# Side-chain swaps in a minibinder against a YbaB/EbfC family protein

Target, a YbaB/EbfC family nucleoid-associated protein from Actinomadura: MTRPPDARARARAEQRLTELAEAERRMLETERAVNDHAEQLSDLDARHRHVRITQRIRPGLGTIEVDGDGRLLHVSLDRDGLVTSDRNLVGRRILDALAAARAEASARYKQEAARIARRNRV

Starting minibinder, 91 residues: MKKKKLSEEEIEEILDEIEERIKKNPKAAEEIVKEIEEALDKIPNLIAKISFLGTVIWIFIRYGDDEEIVDKFLEEYEELIEEYLNKSPKN

This is the structural model for those sequences.
Amino acid sequence: MTRPPDARARARAEQRLTELAEAERRMLETERAVNDHAEQLSDLDARHRHVRITQRIRPGLGTIEVDGDGRLLHVSLDRDGLVTSDRNLVGRRILDALAAARAEASARYKQEAARIARRNRV
Amino acid sequence: MKKKKLSEEEIEEILDEIEERIKKNPKAAEEIVKEIEEALDKIPNLIAKISFLGTVIWIFIRYGDDEEIVDKFLEEYEELIEEYLNKSPKN
């Protein structure tokens, strides 16, 4: 014998409430994951600004130093290296060293960001 | 109206002249600072400016005897490189 109509209505209502609760839980879990990922990238950005990368100016002309954003912090020229070099090399070799330093800064950031992306996958 | 820019050949002539003057008189660096700044203003792009000033610094370290002038041009060099990096936003 089937239950009265109000019993069926109650059963359907309980099923809809369960489905809504599950949907709400999935939405909250997604929101937490998005927020955690964003927070970790923000923390990475803050730390990365303070990274210092030193590159040699080849061959033995000195060093350059940049931060994680690729901003120049210092140039130091080696007098002994310079006196034995071709005068036309200095500018080109500094630009080569800056490109290498910026590439290292970018690669380090990408590696850290990839680690964060893997951590935020279950 | 039109500002005349230096050619590669003119830049090399200026660098040769600077080198010869400093070789003959290592104390001449102070006398030619203004000439270097004027030449730098006439160089058409940042890469060429960086190459020019790098060569000037090389000349002053190798043949000159004025550490203050070297330090001055190193500061200007850092500013040029920073400007170049700001125009290359792939940080």
């Amino acid at each position: 014998m089937t239950r009265p109509p109000d019993a069926r209505a109650r059963a359907r209502a309980e099923q809809r409430l369960t489905e809504l609760a599950e949907a709400e839980r999935r939405m909250l879990e997604t929101e937490r994951a998005v927020n955690d990922h964003a927070e970790q990238l923000s923390d990475l950005d803050a730390r990365h600004r303070h990274v210092r990368i030193t590159q040699r100016i080849r061959p033995g002309l000195g060093t350059i130093e940049v931060d994680g954003d690729g901003r120049l912090l210092h140039v130091s020229l080696d007098r002994d290296g310079l006196v034995t070099s071709d005068r036309n090399l200095v500018g080109r070799r500094i630009l080569d060293a800056l490109a290498a330093a910026r590439a290292e800064a970018s690669a380090r950031y990408k590696q850290e960001a990839a680690r964060i992306a893997r951590r935020n996958r279950v | 109206m039109k500002k005349k820019k230096l050619s590669e050949e003119e830049i090399e002539e200026i660098l040769d002249e600077i080198e010869e003057r400093i070789k003959k008189n290592p104390k001449a660096a102070e006398e030619i600072v203004k000439e270097i700044e004027e030449a730098l203003d006439k160089i058409p792009n940042l890469i060429a400016k960086i190459s020019f000033l790098g060569t000037v610094i090389w000349i002053f370290i190798r043949y000159g005897d004025d550490e203050e002038i070297v330090d001055k041009f190193l500061e200007e060099y850092e500013e040029l490189i920073e400007e170049y990096l700001n125009k290359s936003p792939k940080n």

The site on the target comprised a strand surface around Leu72, Val75 and Leu77, a stretch from Arg79 to Arg87, and a helix bearing Ile94, Leu95, Leu98 and Arg102. Binder helices 3 and 4 covered its hydrophobic residues, while Glu12, Asp16 and Glu19 of binder helix 1 formed salt bridges with target Arg87.

All structures and binding effects described here were computed, not measured in a laboratory. Each variant was compared with the parent sequence, the best design up to that point.

## 1. Asp16Asn, Glu78Met and Leu85Ile

Together, these swaps were predicted to weaken binding, and they were dropped. Position 16 traded its salt bridge to target Arg87 for a hydrogen bond. In helix 4, Met78 still touched target Leu72 but lost glutamate's contacts with Val75, while Ile85 kept leucine's partners. The loss of polar interactions may have been the cost.

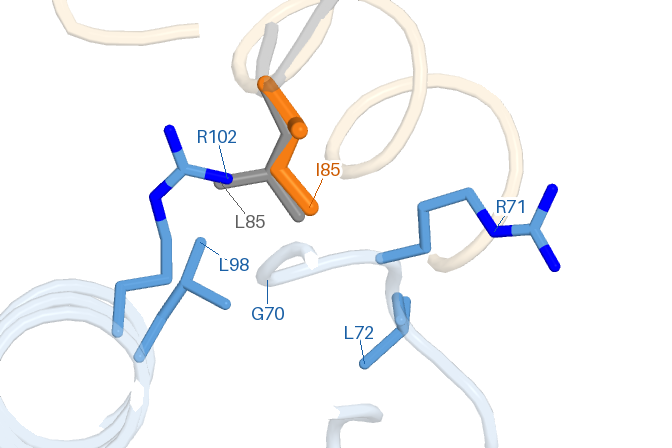
Leu85Ile near target Leu72, Leu98 and Arg102, with the old side chain gray, the new one orange and target residues blue. These views use one predicted model apiece and draw its polar contacts as dashes; the text follows the consensus of the predictions, so the two can differ.

## 2. Arg62Lys

Predicted affinity rose with Arg62Lys, which entered the parent sequence. Like arginine, this helix 3 lysine lay against target Val83 and hydrogen-bonded to its backbone, while binder Trp58 lost a hydrogen bond to target Ser85. The contacts did not explain the gain.

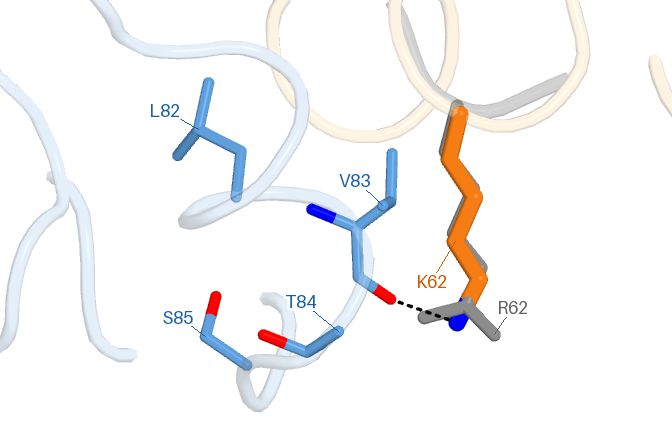
Arg62Lys beside target Leu82, Val83 and Ser85.

## 3. Asp16Glu, Tyr84Lys and Ser88Asp

This variant was predicted to be severely damaging and was discarded; it could not be placed reliably on the target. In the parent sequence, Asp16 had paired with target Arg87, Tyr84 had covered target Leu95, and Ser88 had grazed target Arg102. Putting a charge beside Leu95 was a plausible cause, though not an isolated one.

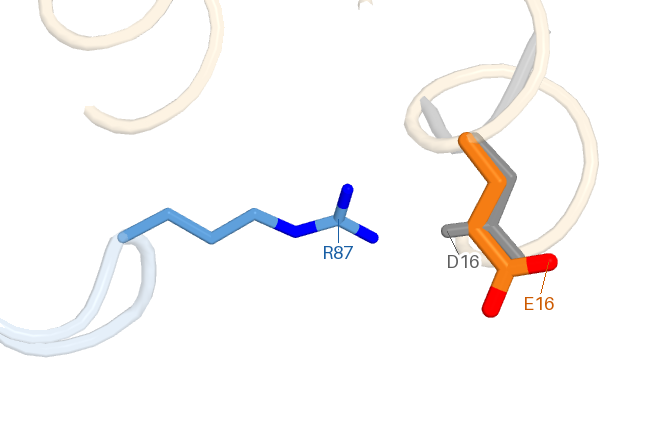
Asp16Glu near target Arg87, with the variant overlaid on the earlier design's pose.

## 4. Glu19Met

Glu19Met alone was predicted to diminish binding sharply, leaving no dependable model of the complex. Methionine cannot reproduce the glutamate's salt bridge to target Arg87, which suggested that this charge pair helped anchor helix 1. Glu19 was retained.

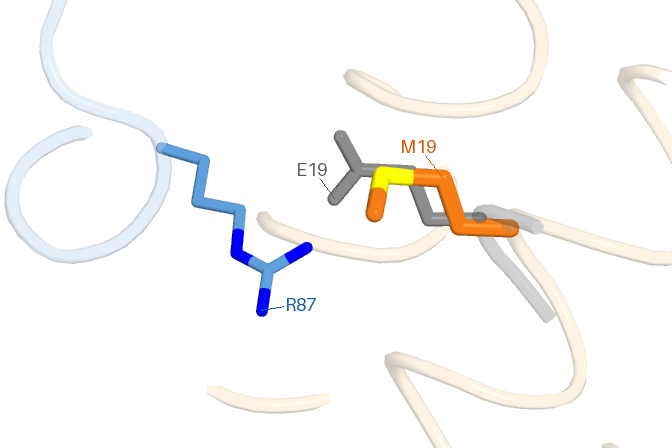
Glu19Met near target Arg87.

## 5. Glu82Leu

The modelled interface deteriorated greatly with Glu82Leu, so the swap was rejected. The helix 4 glutamate had only brushed target Leu72, whereas leucine lay against Leu72, Leu73 and His74. However, the binder shifted, and helix 1 lost its salt bridges to target Arg87. The local hydrophobic gain apparently came at the expense of a distant anchor.

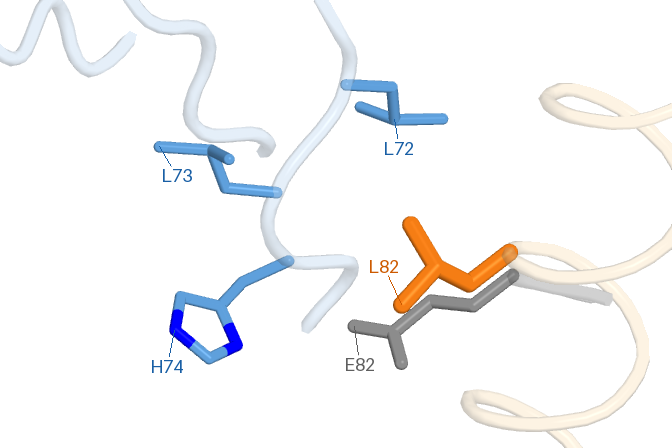
Glu82Leu by target Leu72, Leu73 and His74, with the old binder overlaid on the new pose.

## 6. Thr55Glu

Predicted affinity fell steeply with Thr55Glu, and no trustworthy binding arrangement emerged. The helix 3 threonine, which was kept, had rested against target Arg87 and hydrogen-bonded to its backbone. Although glutamate complements arginine in charge, it may have been too long, or too close to the acidic residues of helix 1.

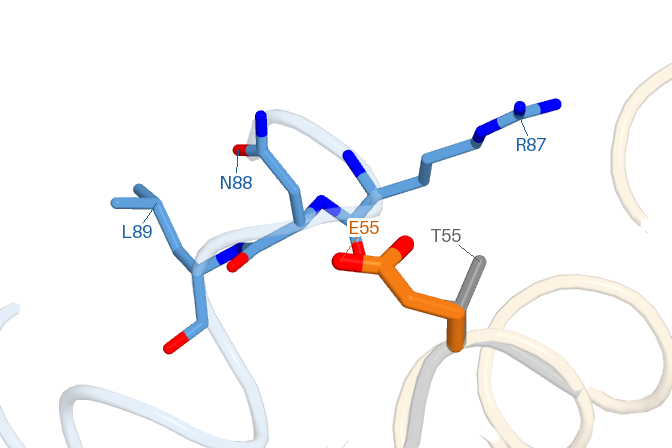
Thr55Glu near target Arg87 and Asn88, with the variant overlaid on the earlier design's pose.

## 7. Glu12Gln and Ile81Leu

This pair was predicted to strengthen binding, and both swaps were carried forward. Gln12 replaced a salt bridge to target Arg87 with a hydrogen bond. In helix 4, Leu81 kept isoleucine's contacts with target Leu72 and Leu98 and also reached Ile94. Leucine's different branching may have suited this hydrophobic patch, but neither swap was tested alone.

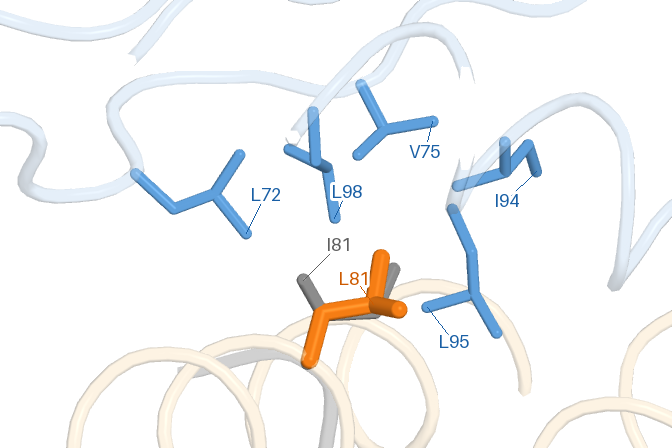
Ile81Leu among target Leu72, Ile94 and Leu98.

## 8. Lys62Ile and Leu85Tyr

The two swaps were predicted to diminish binding and were not adopted. Ile62 touched target Leu82 and Val83, and its backbone bonded to Arg79, but it could not supply lysine's hydrogen bond to Val83. Tyr85 stayed against target Arg102 while losing the backbone bond to it and the contacts with Leu72 and Leu98, perhaps because the ring fitted poorly there.

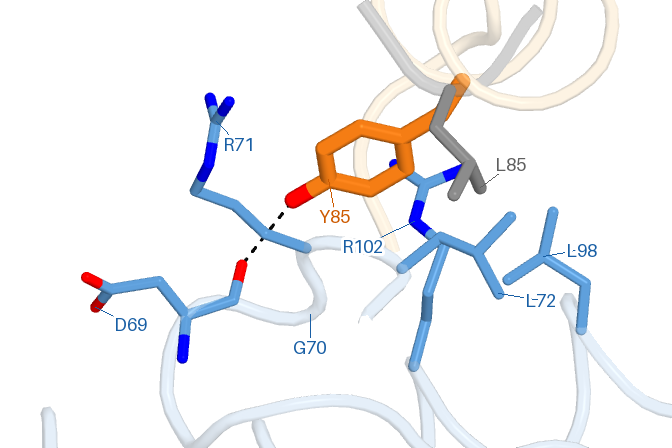
Leu85Tyr near target Leu72, Leu98 and Arg102.

## 9. Asp16Ser, Ser51Asp and Leu85Ile

A large fall in predicted affinity ruled out this variant. Short, neutral Ser16 gave up the salt bridge to target Arg87, and binder Gln12 lost its hydrogen bond there too. Position 51 remained marginal to the interface. Ile85 kept leucine's packing but not its backbone bond to target Arg102. A loosened hold on Arg87 was a likely contributor.

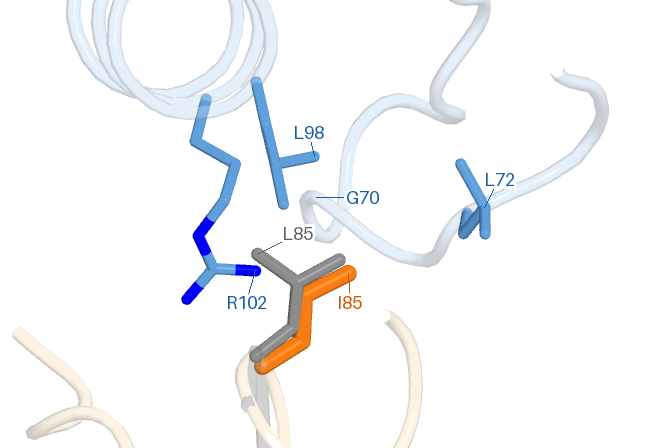
Leu85Ile beside target Leu72, Leu98 and Arg102.

## 10. Lys4Glu, Tyr77Leu and Glu78Phe

The modelled interface improved with these swaps, and all three joined the parent sequence. Phe78 gave up glutamate's contacts with target Val75 and spread across Leu72, Leu73 and His74. Binder Leu77 only skimmed target Ile94, which tyrosine had covered, and loop position 4 made no lasting target contact before or after. The aromatic ring's fit to the strand was a plausible, unisolated source of the gain.

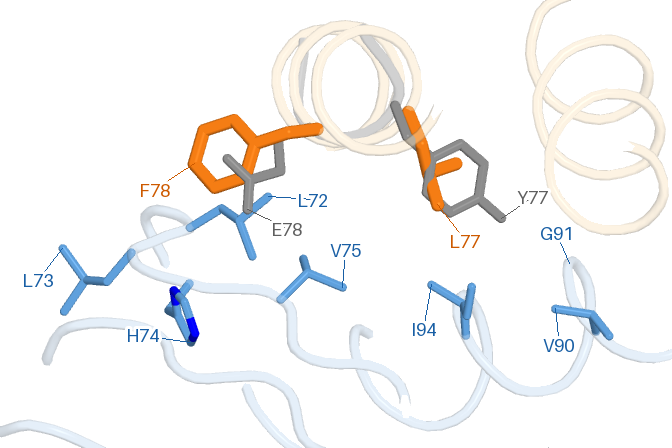
Glu78Phe and Tyr77Leu near target Leu72, Leu73, His74, Val75 and Ile94.

## 11. Gln12Glu, Thr55Val and Ile61Leu

This combination was predicted to be tolerated, and the parent sequence stood. Glu12 lost glutamine's hydrogen bonds to target Arg87 and Asn88. Val55 still lay against Arg87 without threonine's hydrogen bond, and Leu61 kept target Arg79 but released Leu82. These contacts seemed dispensable, unless a new one between binder Ile57 and target Leu77 compensated.

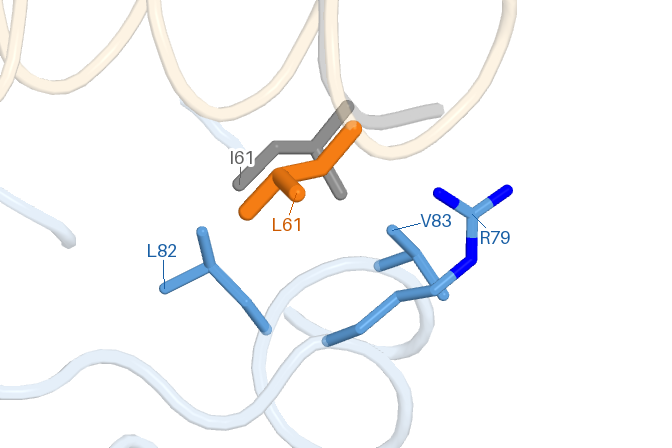
Ile61Leu beside target Arg79, Leu82 and Val83.

## 12. Thr55Ala and Ile57Leu

Predicted affinity barely moved, and neither swap was kept. Ala55 stayed against target Arg87 without bonding to its backbone, while Leu57 settled against target Leu77, which isoleucine had only grazed. Again, the threonine hydroxyl appeared unnecessary.

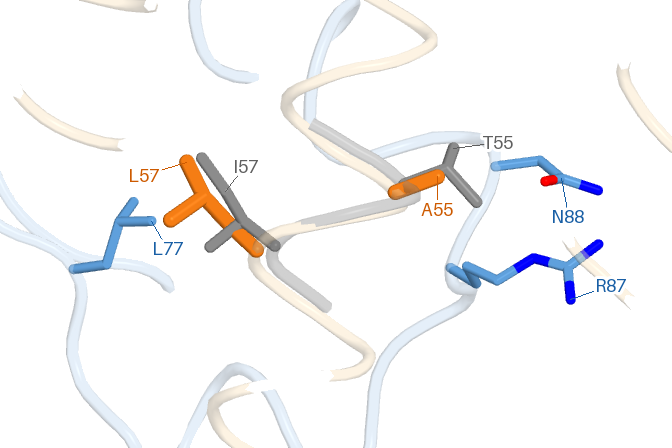
Thr55Ala and Ile57Leu near target Leu77, Arg87 and Asn88.

## 13. Ile59Leu, Phe78Leu and Leu85Met

These swaps were predicted to be damaging and were set aside. Position 59 remained at the fringe of target Arg87, and Met85 preserved leucine's contacts. The clearest change was at Leu78, which touched target Val75 instead of spanning Leu72, Leu73 and His74, suggesting that a smaller hydrophobic side chain could not replace the ring.

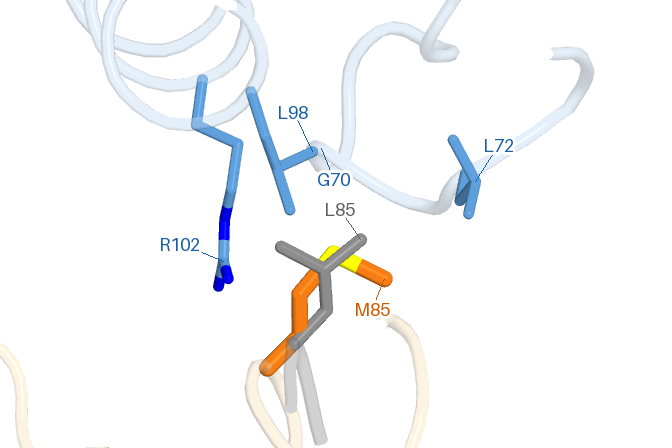
Leu85Met near target Leu72, Leu98 and Arg102.

## 14. Ile57Leu

On its own, Ile57Leu left predicted affinity essentially unchanged and was not retained. The leucine again made firmer contact with target Leu77, as did binder Ile61, while binder Gln12 and Lys90 lost contacts with target Asn88 and Asp69, respectively. Extra hydrophobic contact here brought no evident net benefit.

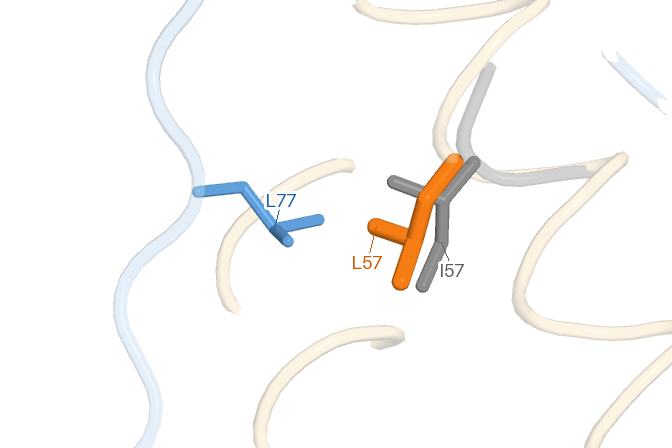
Ile57Leu beside target Leu77.

## 15. Glu82Leu

In the updated parent sequence, Glu82Leu was predicted to weaken binding, so glutamate stayed. Leucine added target Val75 to the existing contact with Leu72, but binder Phe78 lost Leu72 and Leu73 and met target Leu77 instead. As in variant 5, leucine here seemed to gain local contact while disturbing other interactions.

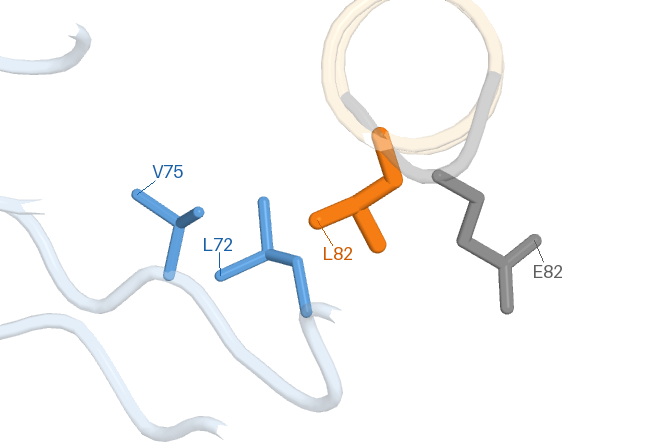
Glu82Leu near target Leu72 and Val75, with the old binder overlaid on the new pose.

## 16. Gly54Ala, Leu85Ala and Asn91Asp

The modelled interface neither improved nor deteriorated appreciably, and the parent sequence was kept. Ala54 added a methyl group against target Val90, and Asp91 maintained a hydrogen bond to target Ser106. Ala85 lost target Leu72 and Leu98 but still touched Arg102 and gained a backbone bond to it. Binder Tyr84 reached Leu98, possibly offsetting the smaller side chain.

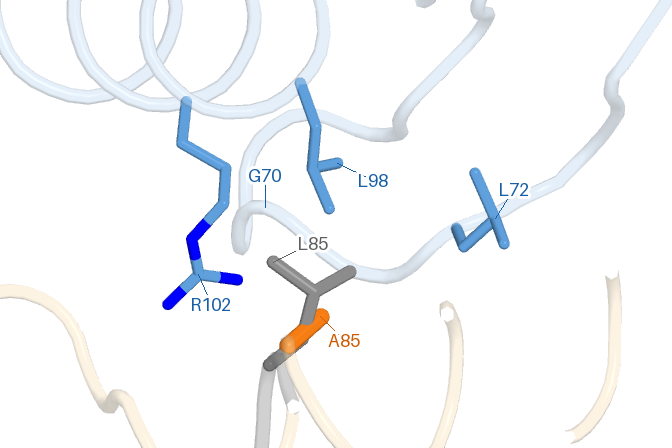
Leu85Ala near target Leu72, Leu98 and Arg102.

## 17. Thr55Lys, Phe78Glu and Leu81Met

This variant was predicted to weaken binding greatly and was rejected. Lys55 lost threonine's hydrogen bond and placed a positive charge against target Arg87 and Asn88. Glu78 touched target Val75 in place of the ring's broad strand contact. Met81 extended to target Ile64 and Val75, but charge repulsion and loss of the ring may have outweighed this.

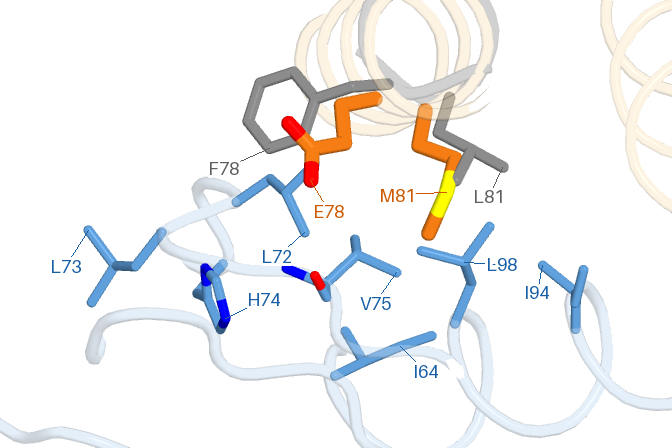
Leu81Met and Phe78Glu among target Ile64, Leu72, His74, Val75, Ile94 and Leu98.

## 18. Ile47Glu and Thr55Ala

Both swaps together were predicted to be tolerated, with no advantage to carry forward. In helix 3, Glu47 kept isoleucine's contact with target Leu95 and added a salt bridge to Arg92, suggesting a position able to accommodate charge. Ala55 again touched target Arg87 without a hydrogen bond.

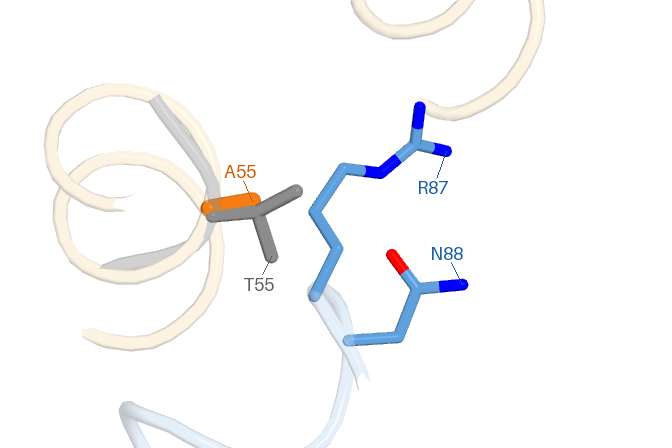
Thr55Ala beside target Arg87 and Asn88.

## 19. Lys62Met and Phe78Ala

Predicted affinity fell with this pair, which was discarded. Like isoleucine earlier, Met62 touched target Leu82 and Val83 but lost lysine's hydrogen bond to the Val83 backbone. Ala78 scarcely reached target Leu72, leaving the rest of the ring's footprint vacant. Either loss could have been responsible.

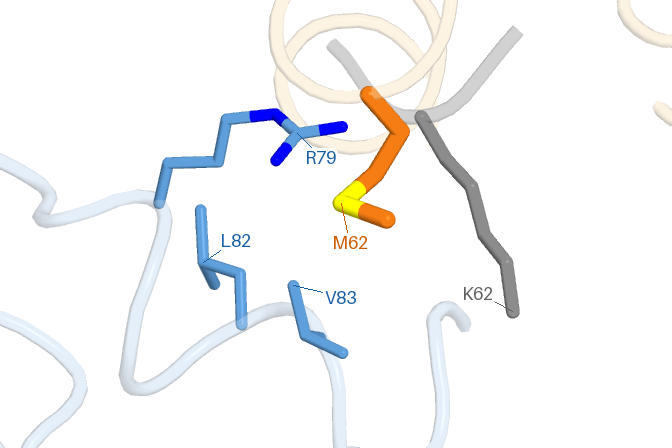
Lys62Met near target Arg79, Leu82 and Val83.

## The best design and the target's preferences

Variant 10 was the best overall and was predicted to bind far more strongly than the starting design, with a confidently modelled interface. It carried Lys4Glu, Glu12Gln, Arg62Lys, Tyr77Leu, Glu78Phe and Ile81Leu.

Final sequence: MKKEKLSEEEIQEILDEIEERIKKNPKAAEEIVKEIEEALDKIPNLIAKISFLGTVIWIFIKYGDDEEIVDKFLEELFELLEEYLNKSPKN

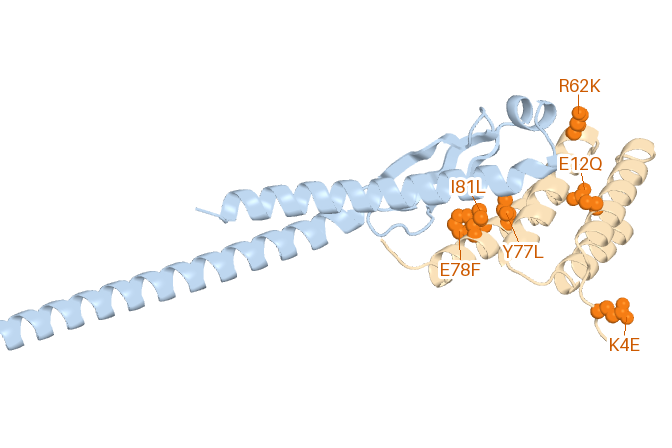
The whole final complex, with the target pale blue, the binder pale orange and side chains that differ from the start as orange spheres.

The predictions favored acidic binder residues facing target Arg87: Glu19 most clearly, and probably Asp16, whereas position 12 accepted glutamine or glutamate. Nearby, position 55 suited a small, uncharged side chain such as threonine, valine or alanine. Lysine was preferred at 62, bonding to the target Val83 backbone. Binder Trp58 lay against target Leu82, Arg87 and Val90, though its importance was never tested.

On helix 4, the predictions favored phenylalanine at 78 over the target strand, leucine at 81 against target Leu72, Ile94 and Leu98, and tyrosine at 84 against Leu95, although this evidence came from combined swaps. Position 85 carried leucine but tolerated alanine in one combination. The predictions argued against removing the charge at 19, placing long charged side chains at 55, or substituting leucine at 82, where added hydrophobic contact came with losses elsewhere in the interface.